The target is Csx3 from *Prosthecochloris marina*, a CRISPR-associated protein; the chain shown may be one domain of it. The binder is a nanobody, numbered sequentially along its chain. The structures and the binding outcomes below are all computed, and no experiment has tested them.

Target sequence: MEVYKIDLENNNILQLCMGDVPAQNDVLVQTVEKKLDELIAAKKIYGGEIIKINGPATLPIAFVLAHKLNHLYEAVAMYDPKLSKYVIVITHGPKYRVGDLVD

Starting binder sequence: DVQLVESGGGLVQAGGSLGLSCAASGTISSINQMGWYRQAPGKQREMVATSAEGWRPFYADSAKGRFTISRDNAKNTVYLQMNSLKPEDTAVYYCNYVSIDLFDGYDVYWGQGTQVTVSS

Folding the sequences together gives this model.
């Protein structure tokens, strides 16, 4: 019984889905923050070149994701279902520019 | 309100395959997630796989490599192809539908379930 689910694949793909318990954004953002803090404390999220985020989110959830991940990865990308590609939304280095599409 | 109709359950021998389908009707949201959950006797209901329209699917560990979720968005229908079935996959399989609002939360609707029985 969860309001939101987050799995991490290979330290570089964050898989998201809505859970089986309905919730408003106040509970959703607390849940996302807690789950990300747990993954970071367990050293499952430890940074790297890029993190790719797949799955549905509300706008408030997206802000929590950005806040928690921004400083850990050189780039953060979010999946665009119409483009069928990840869009770079945050970057700190020369490898990627905001708006780049990656697989 | 959303109504869900599941089909495809039945009895199958271990190692076999079975396909489930679930059609949604009623007030269909522009952003939605459909998924499959299962509940074995005496156990908590657990997620098997979910598919938000256009996003790549989310799978539980027990489903990875054996089960495939897919959608026909024109028919508002979700499918679960189950391969290499094991007796521990025996459960009632429930379809759900999640209507998603980018600024709000979400609502969840459930089907009646379909029995899957895997004999050894």

The site on the target is a mixed surface. Strands supply Lys5, Asp7, Leu16, Cys17, Met18, Asn54 and Tyr79; loops supply Asp20 to Gln24 and Gly55 to Thr58; a helix adds Leu28. Greasy patches therefore sit beside charges and exposed backbone.

In the starting model, the binder's CDR2 lays Phe58 across Lys5, Asp7, Gln15, Leu16 and Cys17, and Trp55 over Asn54 to Pro56, Tyr79 and Pro81. In CDR3, Tyr106 reaches Met18, Val21, Pro22 and Leu28. Gln33 in CDR1 bonds to the backbone of Met18. For each mutant, try to guess the outcome from the changes alone. The template is always the best design so far.

## Mutant 1: Y106F, V108P

Introducing Y106F and V108P into the binder is predicted to increase its affinity for the target, so both changes enter the template. In CDR3, Tyr106 gives up side-chain hydrogen bonds to the backbone of the target's Val3 and Val21. Phe106 still packs on Met18 and Leu28 and keeps its backbone pairing with Ala23. Pro108 touches Asp20, Val21 and Pro22, where Val108 touched only Pro22. That wider contact may offset the lost bonds, though the two changes are not separated.

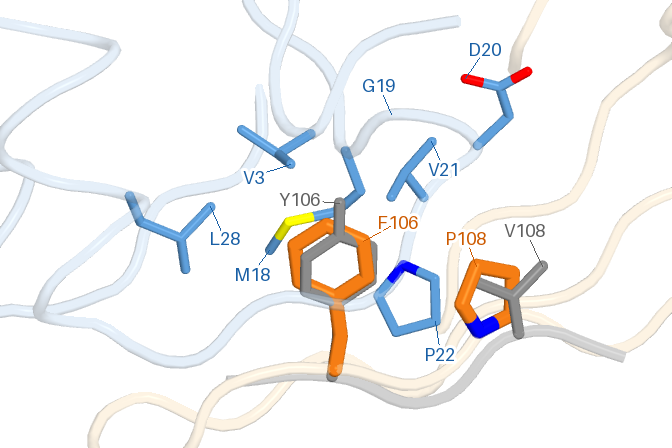
Close-up of Y106F and V108P, old side chains gray, new ones orange, and target residues blue, including Met18, Val21, Pro22 and Leu28. Dashes in these pictures mark polar contacts in a single prediction; the text follows the consensus of the predictions, so the two can differ.

## Mutant 2: F58H, L102A

Predicted affinity flag for F58H with L102A: DOWN, and steeply. The template stays. Phe58 in CDR2 covers Lys5, Asp7, Gln15, Leu16 and Cys17, while Leu102 in CDR3 packs on Leu59 of the target. The model cannot place the mutant reliably, so there are no new contacts to read. Histidine is more polar than phenylalanine and alanine is smaller than leucine; either could weaken greasy contact.

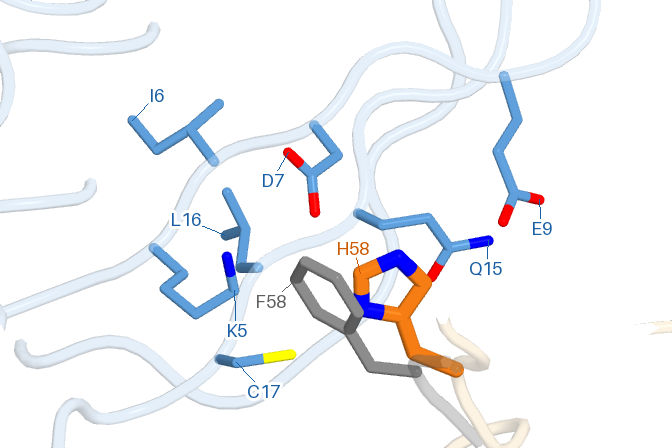
Close-up of F58H, with target residues Lys5, Asp7, Gln15, Leu16 and Cys17 among those drawn.

## Mutant 3: F58N, F106Y

The binder bearing F58N and F106Y is predicted to stick to the target far worse than the template, which is kept. F106Y merely restores the starting residue in CDR3. F58N puts a small polar side chain where a ring covered the strand surface. Again no dependable pose emerges. Asparagine's polarity is a plausible problem beside Leu16 and Cys17, but the pair leaves this unproven.

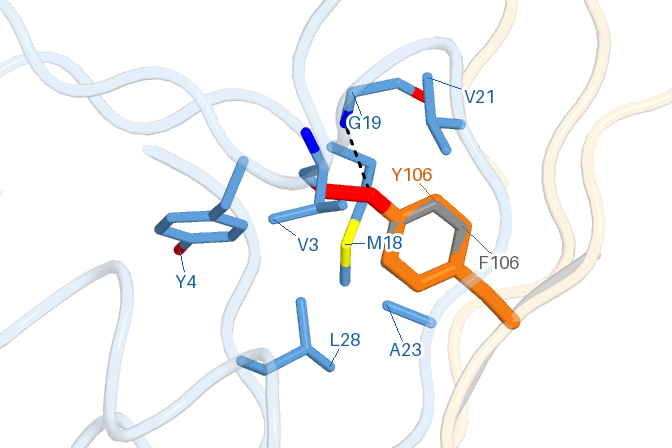
Close-up of F106Y, with target residues Val3, Met18, Val21, Ala23 and Leu28 among those drawn.

## Mutant 4: L102F, D104E

The L102F, D104E variant is predicted to engage the target less strongly than the template does, so neither change is kept. Both sit in CDR3. Phe102 keeps the backbone pairing with the target's Leu59 but loses the side-chain packing on it. Asp104 had a side-chain hydrogen bond to Gln24; Glu104 only grazes Asn25 and Thr58. Either loss may contribute, and this mutant cannot say which.

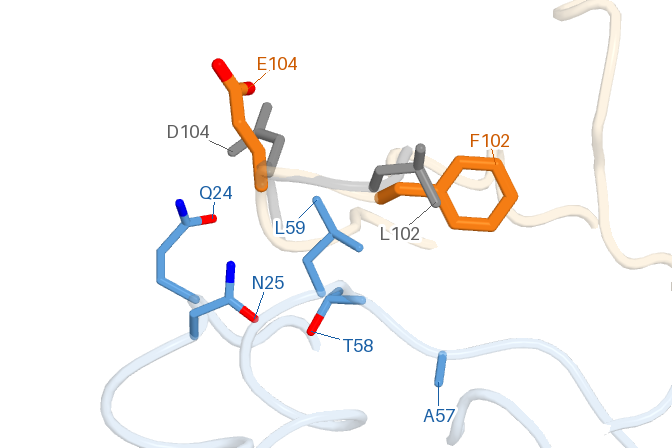
Close-up of L102F and D104E, with target residues Gln24, Asn25, Ala57, Thr58 and Leu59.

## Mutant 5: W55F, S99A, D104E

The likely effect of W55F, S99A and D104E is that binding gets neither stronger nor weaker, and the template stands. In CDR2, Phe55 keeps every packing contact of Trp55, on Asn54, Gly55, Pro56, Tyr79 and Pro81, but loses the side-chain bond to the backbone of Gly55. Residue 99 has no steady contact either way. Glu104 again gives up the bond to Gln24. Keeping an aromatic ring at 55 probably helps preserve the fit.

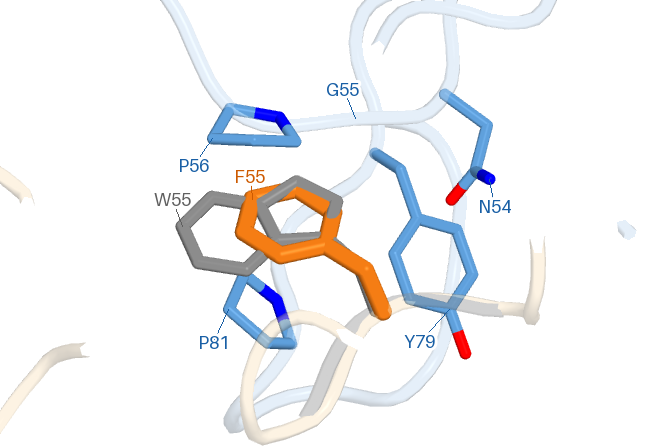
Close-up of W55F, with target residues Asn54, Gly55, Pro56, Tyr79 and Pro81.

## Mutant 6: F58V, I100P

Introducing F58V and I100P into the binder is predicted to decrease its affinity for the target greatly, and both are dropped. Phe58 spans the strand surface from Lys5 to Cys17; Ile100 in CDR3 packs on Met18 and Pro56. The mutant's pose is too uncertain to interpret. Valine is nonpolar but much smaller than phenylalanine, so lost coverage is one possible cause. Proline at 100 is another suspect.

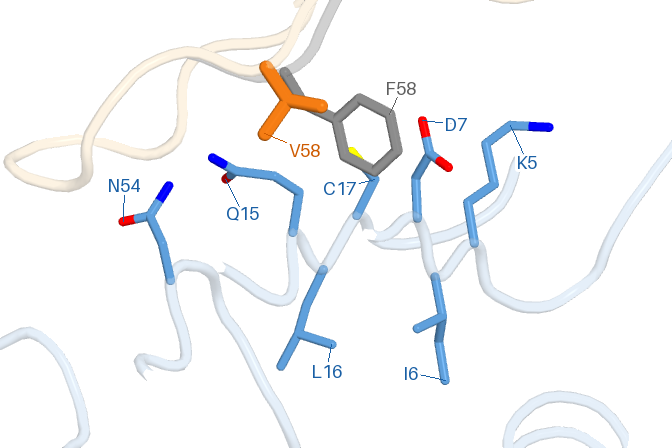
Close-up of F58V, with target residues Lys5, Asp7, Gln15, Leu16 and Cys17 among those drawn.

## Mutant 7: R56D, F103L, D104Y

Predicted affinity flag for R56D, F103L and D104Y: DOWN, by a wide margin. The template is unchanged. Asp56 in CDR2 keeps the backbone bond to the target's Asn54 and adds a side-chain bond to it, but loses Tyr79. Leu103 retains the contacts of Phe103, and Tyr104 bonds to Gln24 through its backbone instead of its side chain. Thr50 and Leu102 also lose packing. These modest losses do not explain so large a drop; the reversed charge at 56 may matter.

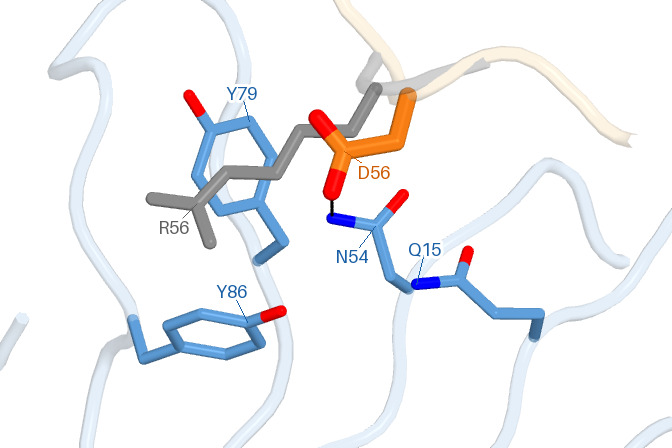
Close-up of R56D, with target residues Gln15, Asn54, Tyr79 and Tyr86.

## Mutant 8: D104E, F106K

The binder bearing D104E and F106K is predicted to stick to the target better than the template, and both changes carry forward. The contacts make this a puzzle. Glu104 only brushes Gln24, Asn25 and Thr58, and Lys106 holds nothing steadily, giving up Met18, Gly19, Leu28 and the pairing with Ala23. Gly105 gains a backbone bond to Gln24, while Pro108 loses Val21. On balance, the contacts do not account for the gain.

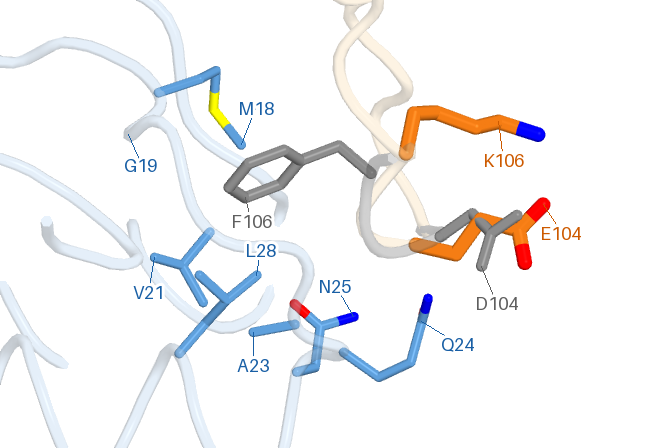
Close-up of F106K and D104E, with target residues Met18, Gly19, Ala23, Gln24 and Leu28 among those drawn.

## Mutant 9: F58N, E104D

The F58N, E104D variant is predicted to engage the target far less strongly than the template does, so neither change stays. E104D returns CDR3 to the starting residue, whose side chain once bonded to Gln24. F58N again removes the ring over Lys5, Asp7, Gln15, Leu16 and Cys17. No trustworthy pose results. The loss of nonpolar surface at 58 is the likelier cause, as an inference.

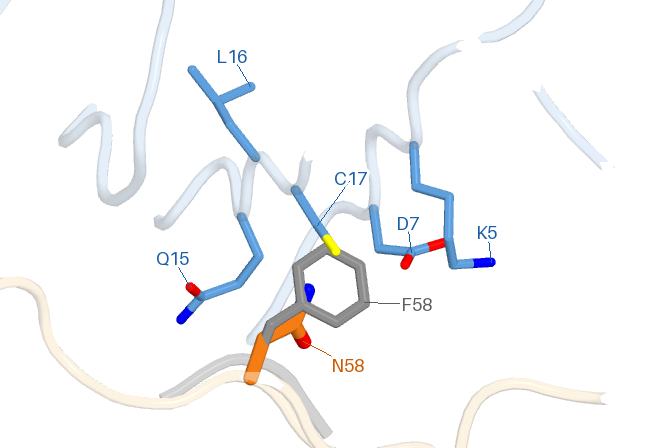
Close-up of F58N, with target residues Lys5, Asp7, Gln15, Leu16 and Cys17.

## Mutant 10: I31F, W55F, V98I

The likely effect of I31F, W55F and V98I is that binding gets stronger, and all three join the template. Phe31 in CDR1 now grazes the target's Pro56, where Ile31 had no steady contact. Phe55 keeps the packing of Trp55 without its side-chain bond to Gly55. Ile98 in CDR3 stays on Met18, as Val98 did. Slightly more nonpolar bulk at 31 and 98 may suit this greasy area, but the credit is shared.

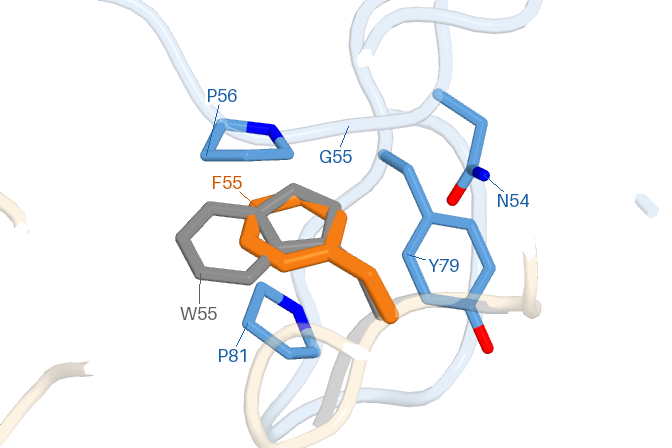
Close-up of W55F, with target residues Asn54, Gly55, Pro56, Tyr79 and Pro81.

## Mutant 11: A52P, L102S, P108N

Introducing A52P, L102S and P108N into the binder is predicted to decrease its affinity for the target sharply; the template remains. Pro52 in CDR2 still packs on Pro56. In CDR3, Ser102 loses both the pairing with and the packing on Leu59, while Asn108 trades packing on Pro22 for a side-chain bond to the backbone of Asp20. Phe103 and Gly105 also lose backbone bonds. Small, polar serine probably cannot replace leucine's nonpolar contact.

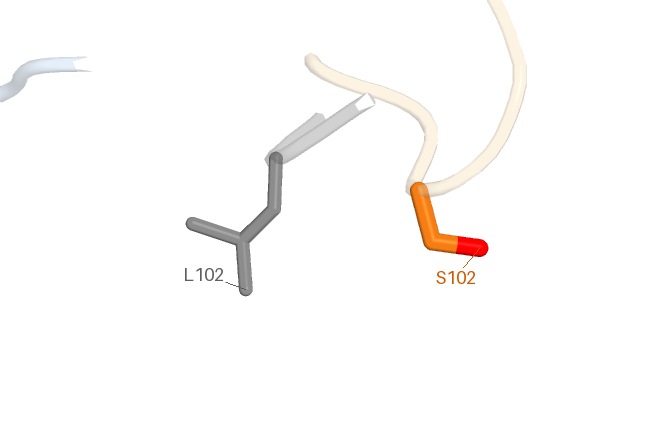
Close-up of L102S, with the old binder laid onto the new pose and no target residue near enough to be drawn.

## Mutant 12: R56P, F58N

Predicted affinity flag for R56P with F58N: DOWN, again steeply. Nothing is carried forward. Arg56 bonds to the target's Asn54 through its backbone and packs on it; Phe58 now touches Ile6 as well as its usual strand neighbors. The model loses confidence in where the mutant sits. Two neighboring CDR2 contacts are disturbed at once, so the damage cannot be divided between them.

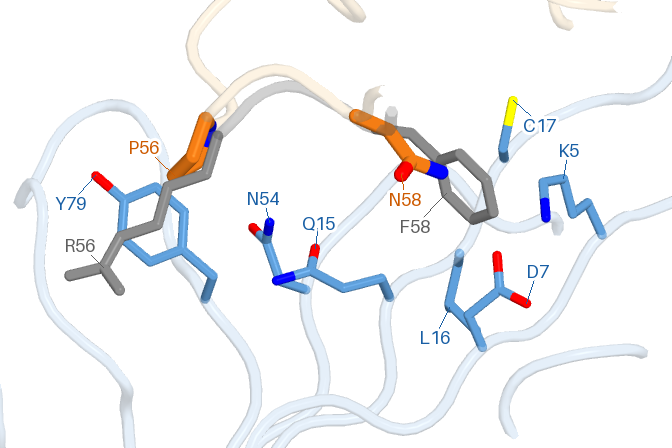
Close-up of F58N and R56P, with target residues Lys5, Asp7, Leu16, Cys17, Asn54 and Tyr79 among those drawn.

## Mutant 13: R56Q, F58L

The binder bearing R56Q and F58L is predicted to stick to the target worse than the template, which is retained. Gln56 keeps the bond to Asn54, packs on Tyr79 and adds a side-chain bond to Tyr86. Leu58 holds Lys5, Asp7, Gln15 and Cys17 but loses Ile6 and Leu16. The framework's Lys64 also loses its salt bridge with Asp7. Leucine is greasy but lacks a ring, which may leave this surface less well covered.

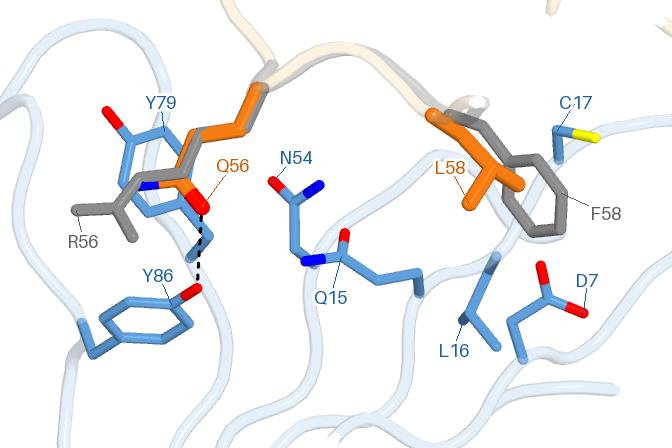
Close-up of F58L and R56Q, with target residues Asp7, Leu16, Cys17, Asn54, Tyr79 and Tyr86 among those drawn.

## Mutant 14: R56W, F58Y

The R56W, F58Y variant is predicted to engage the target about as strongly as the template does, so the template stands. Trp56 keeps the backbone bond to Asn54 and packs on Tyr79 too. Tyr58 loses Ile6 and Leu16 but gains a hydrogen bond to Asp7, while Lys64 loses its salt bridge there. Retaining an aromatic ring at 58 may be what keeps this pair level.

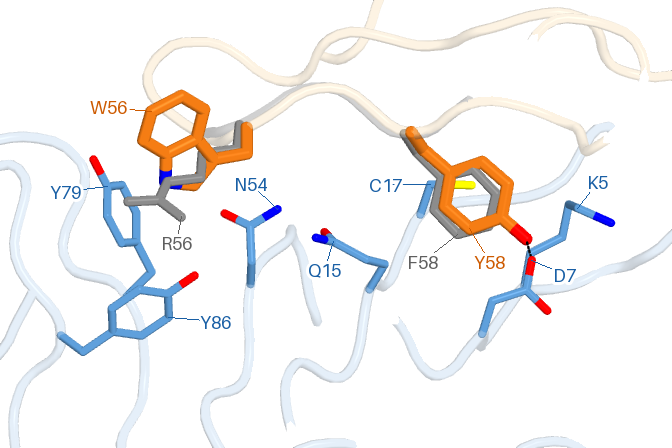
Close-up of F58Y and R56W, with target residues Lys5, Asp7, Cys17, Asn54 and Tyr79 among those drawn.

## Mutant 15: R56E, G105F

The likely effect of R56E and G105F is that binding gets weaker, and both are set aside. Glu56 keeps its contacts with Asn54. Phe105 swaps a backbone bond to Gln24 for broad packing on Tyr4, Met18, Leu28, Ala57, Thr58 and Ile61. More contact, then, does not guarantee a better prediction. The charge reversal at 56 is a possible cost.

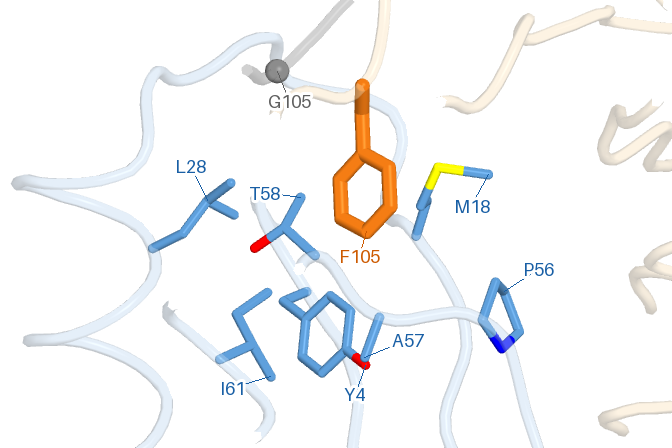
Close-up of G105F, with target residues Tyr4, Met18, Leu28, Ala57, Thr58 and Ile61 among those drawn.

## Mutant 16: T50V, Y59V, N96Y

Introducing T50V, Y59V and N96Y into the binder is predicted to leave its affinity for the target about unchanged, so the template stays. Val50 packs on Cys17 where Thr50 only brushed it, and Val59 loses a glancing touch on Asp7. Tyr96 in CDR3 gains side-chain bonds to the backbone of Met18 and Gly19. The contacts do not show why these additions bring no net gain.

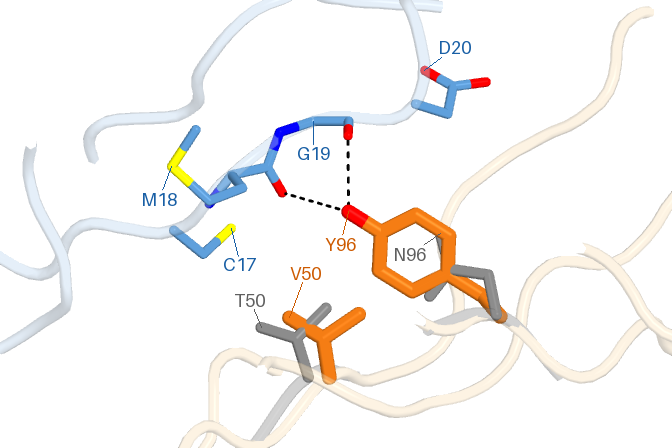
Close-up of N96Y and T50V, with target residues Cys17, Met18, Gly19 and Asp20.

## Mutant 17: I100L, F103L

Predicted affinity flag for I100L with F103L: DOWN. The template holds. Leu100 keeps Met18 and Pro56. Leu103 loses the backbone bond to Asn25 and the packing on Leu59, settling on Thr58, and Leu102 loses its backbone pairing with Leu59. Lys64 gains a salt bridge with Glu9. The smaller, ringless side chain at 103 may anchor this part of CDR3 less well.

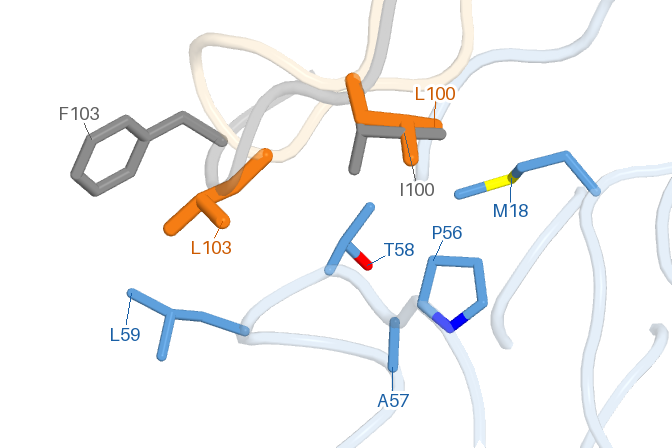
Close-up of F103L and I100L, with target residues Met18, Pro56, Ala57, Thr58 and Leu59.

## Mutant 18: E53T, L102W

The binder bearing E53T and L102W is predicted to stick to the target better than the template, and both changes are carried forward. Thr53 in CDR2 merely grazes Pro81, as Glu53 did. Trp102 leaves Leu59 and packs on Val3, Tyr4, Met18, Gly19, Val21, Pro22 and Leu28, with a side-chain bond to the backbone of Gly19. Phe31 and Phe103 also gain Met18. The large aromatic surface of tryptophan plausibly suits this greasy area, though E53T is not ruled out.

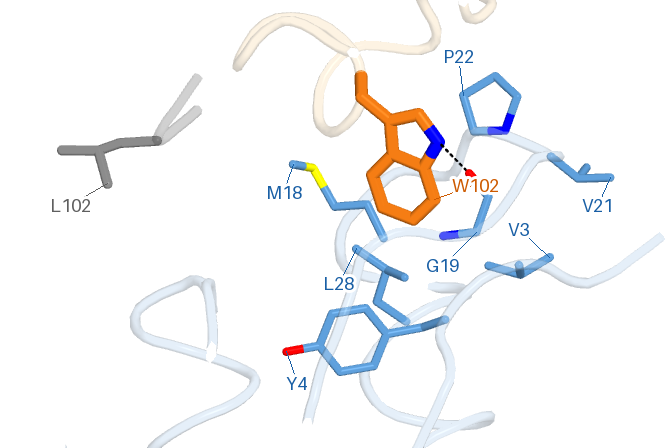
Close-up of L102W, with the old binder laid onto the new pose and target residues Val3, Tyr4, Met18, Gly19, Val21, Pro22 and Leu28.

## Mutant 19: Q33Y, F58M

The Q33Y, F58M variant is predicted to engage the target far less strongly than the template does, and neither change is kept. Gln33 in CDR1 bonds through its side chain to the backbone of Met18 and packs on it; Phe58 holds its strand surface. The mutant has no reliable pose. Methionine is nonpolar but not aromatic, a possible weakness at 58, while the loss of Gln33 may also count.

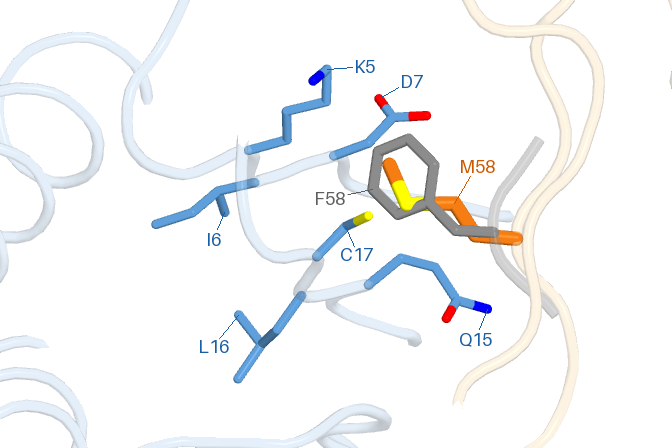
Close-up of F58M, with target residues Lys5, Asp7, Gln15, Leu16 and Cys17 among those drawn.

## What this target wants

The overall best is the template from the E53T, L102W mutant, predicted to bind far better than the start. It also carries I31F, W55F, V98I, D104E, Y106K and V108P.

Final binder sequence: DVQLVESGGGLVQAGGSLGLSCAASGTISSFNQMGWYRQAPGKQREMVATSATGFRPFYADSAKGRFTISRDNAKNTVYLQMNSLKPEDTAVYYCNYISIDWFEGKDPYWGQGTQVTVSS

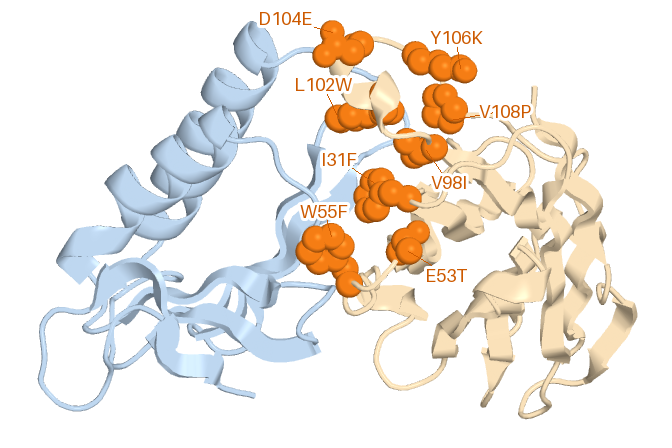
The whole final complex, target pale blue and binder pale orange, with side chains that differ from the start as orange spheres.

The predictions favor an aromatic side chain at 58, over Lys5, Asp7, Gln15, Leu16 and Cys17. Tyrosine holds level there, leucine falls, and histidine, asparagine, valine and methionine fall far, always alongside another change. At 55, phenylalanine serves in place of tryptophan on Asn54 to Pro56, Tyr79 and Pro81.

In CDR3, position 102 favors tryptophan, spread over Met18, Val21, Pro22 and Leu28; phenylalanine, alanine and serine all sit in weaker mutants. Nonpolar residues at 31, 98 and 103 support the same greasy surface. Gln33 is worth keeping for its bond to the backbone of Met18, although only one mutant tests it.

At 56, avoid acidic residues and proline; arginine is the safe choice, and tryptophan appears tolerated. Proline at 108 is favored over asparagine, with the same doubt about shared credit. Lysine at 106 belongs to the best design, but its benefit remains unexplained. Above all, do not simply count contacts: match greasy surface with well-placed rings, and change the CDR2 anchors cautiously.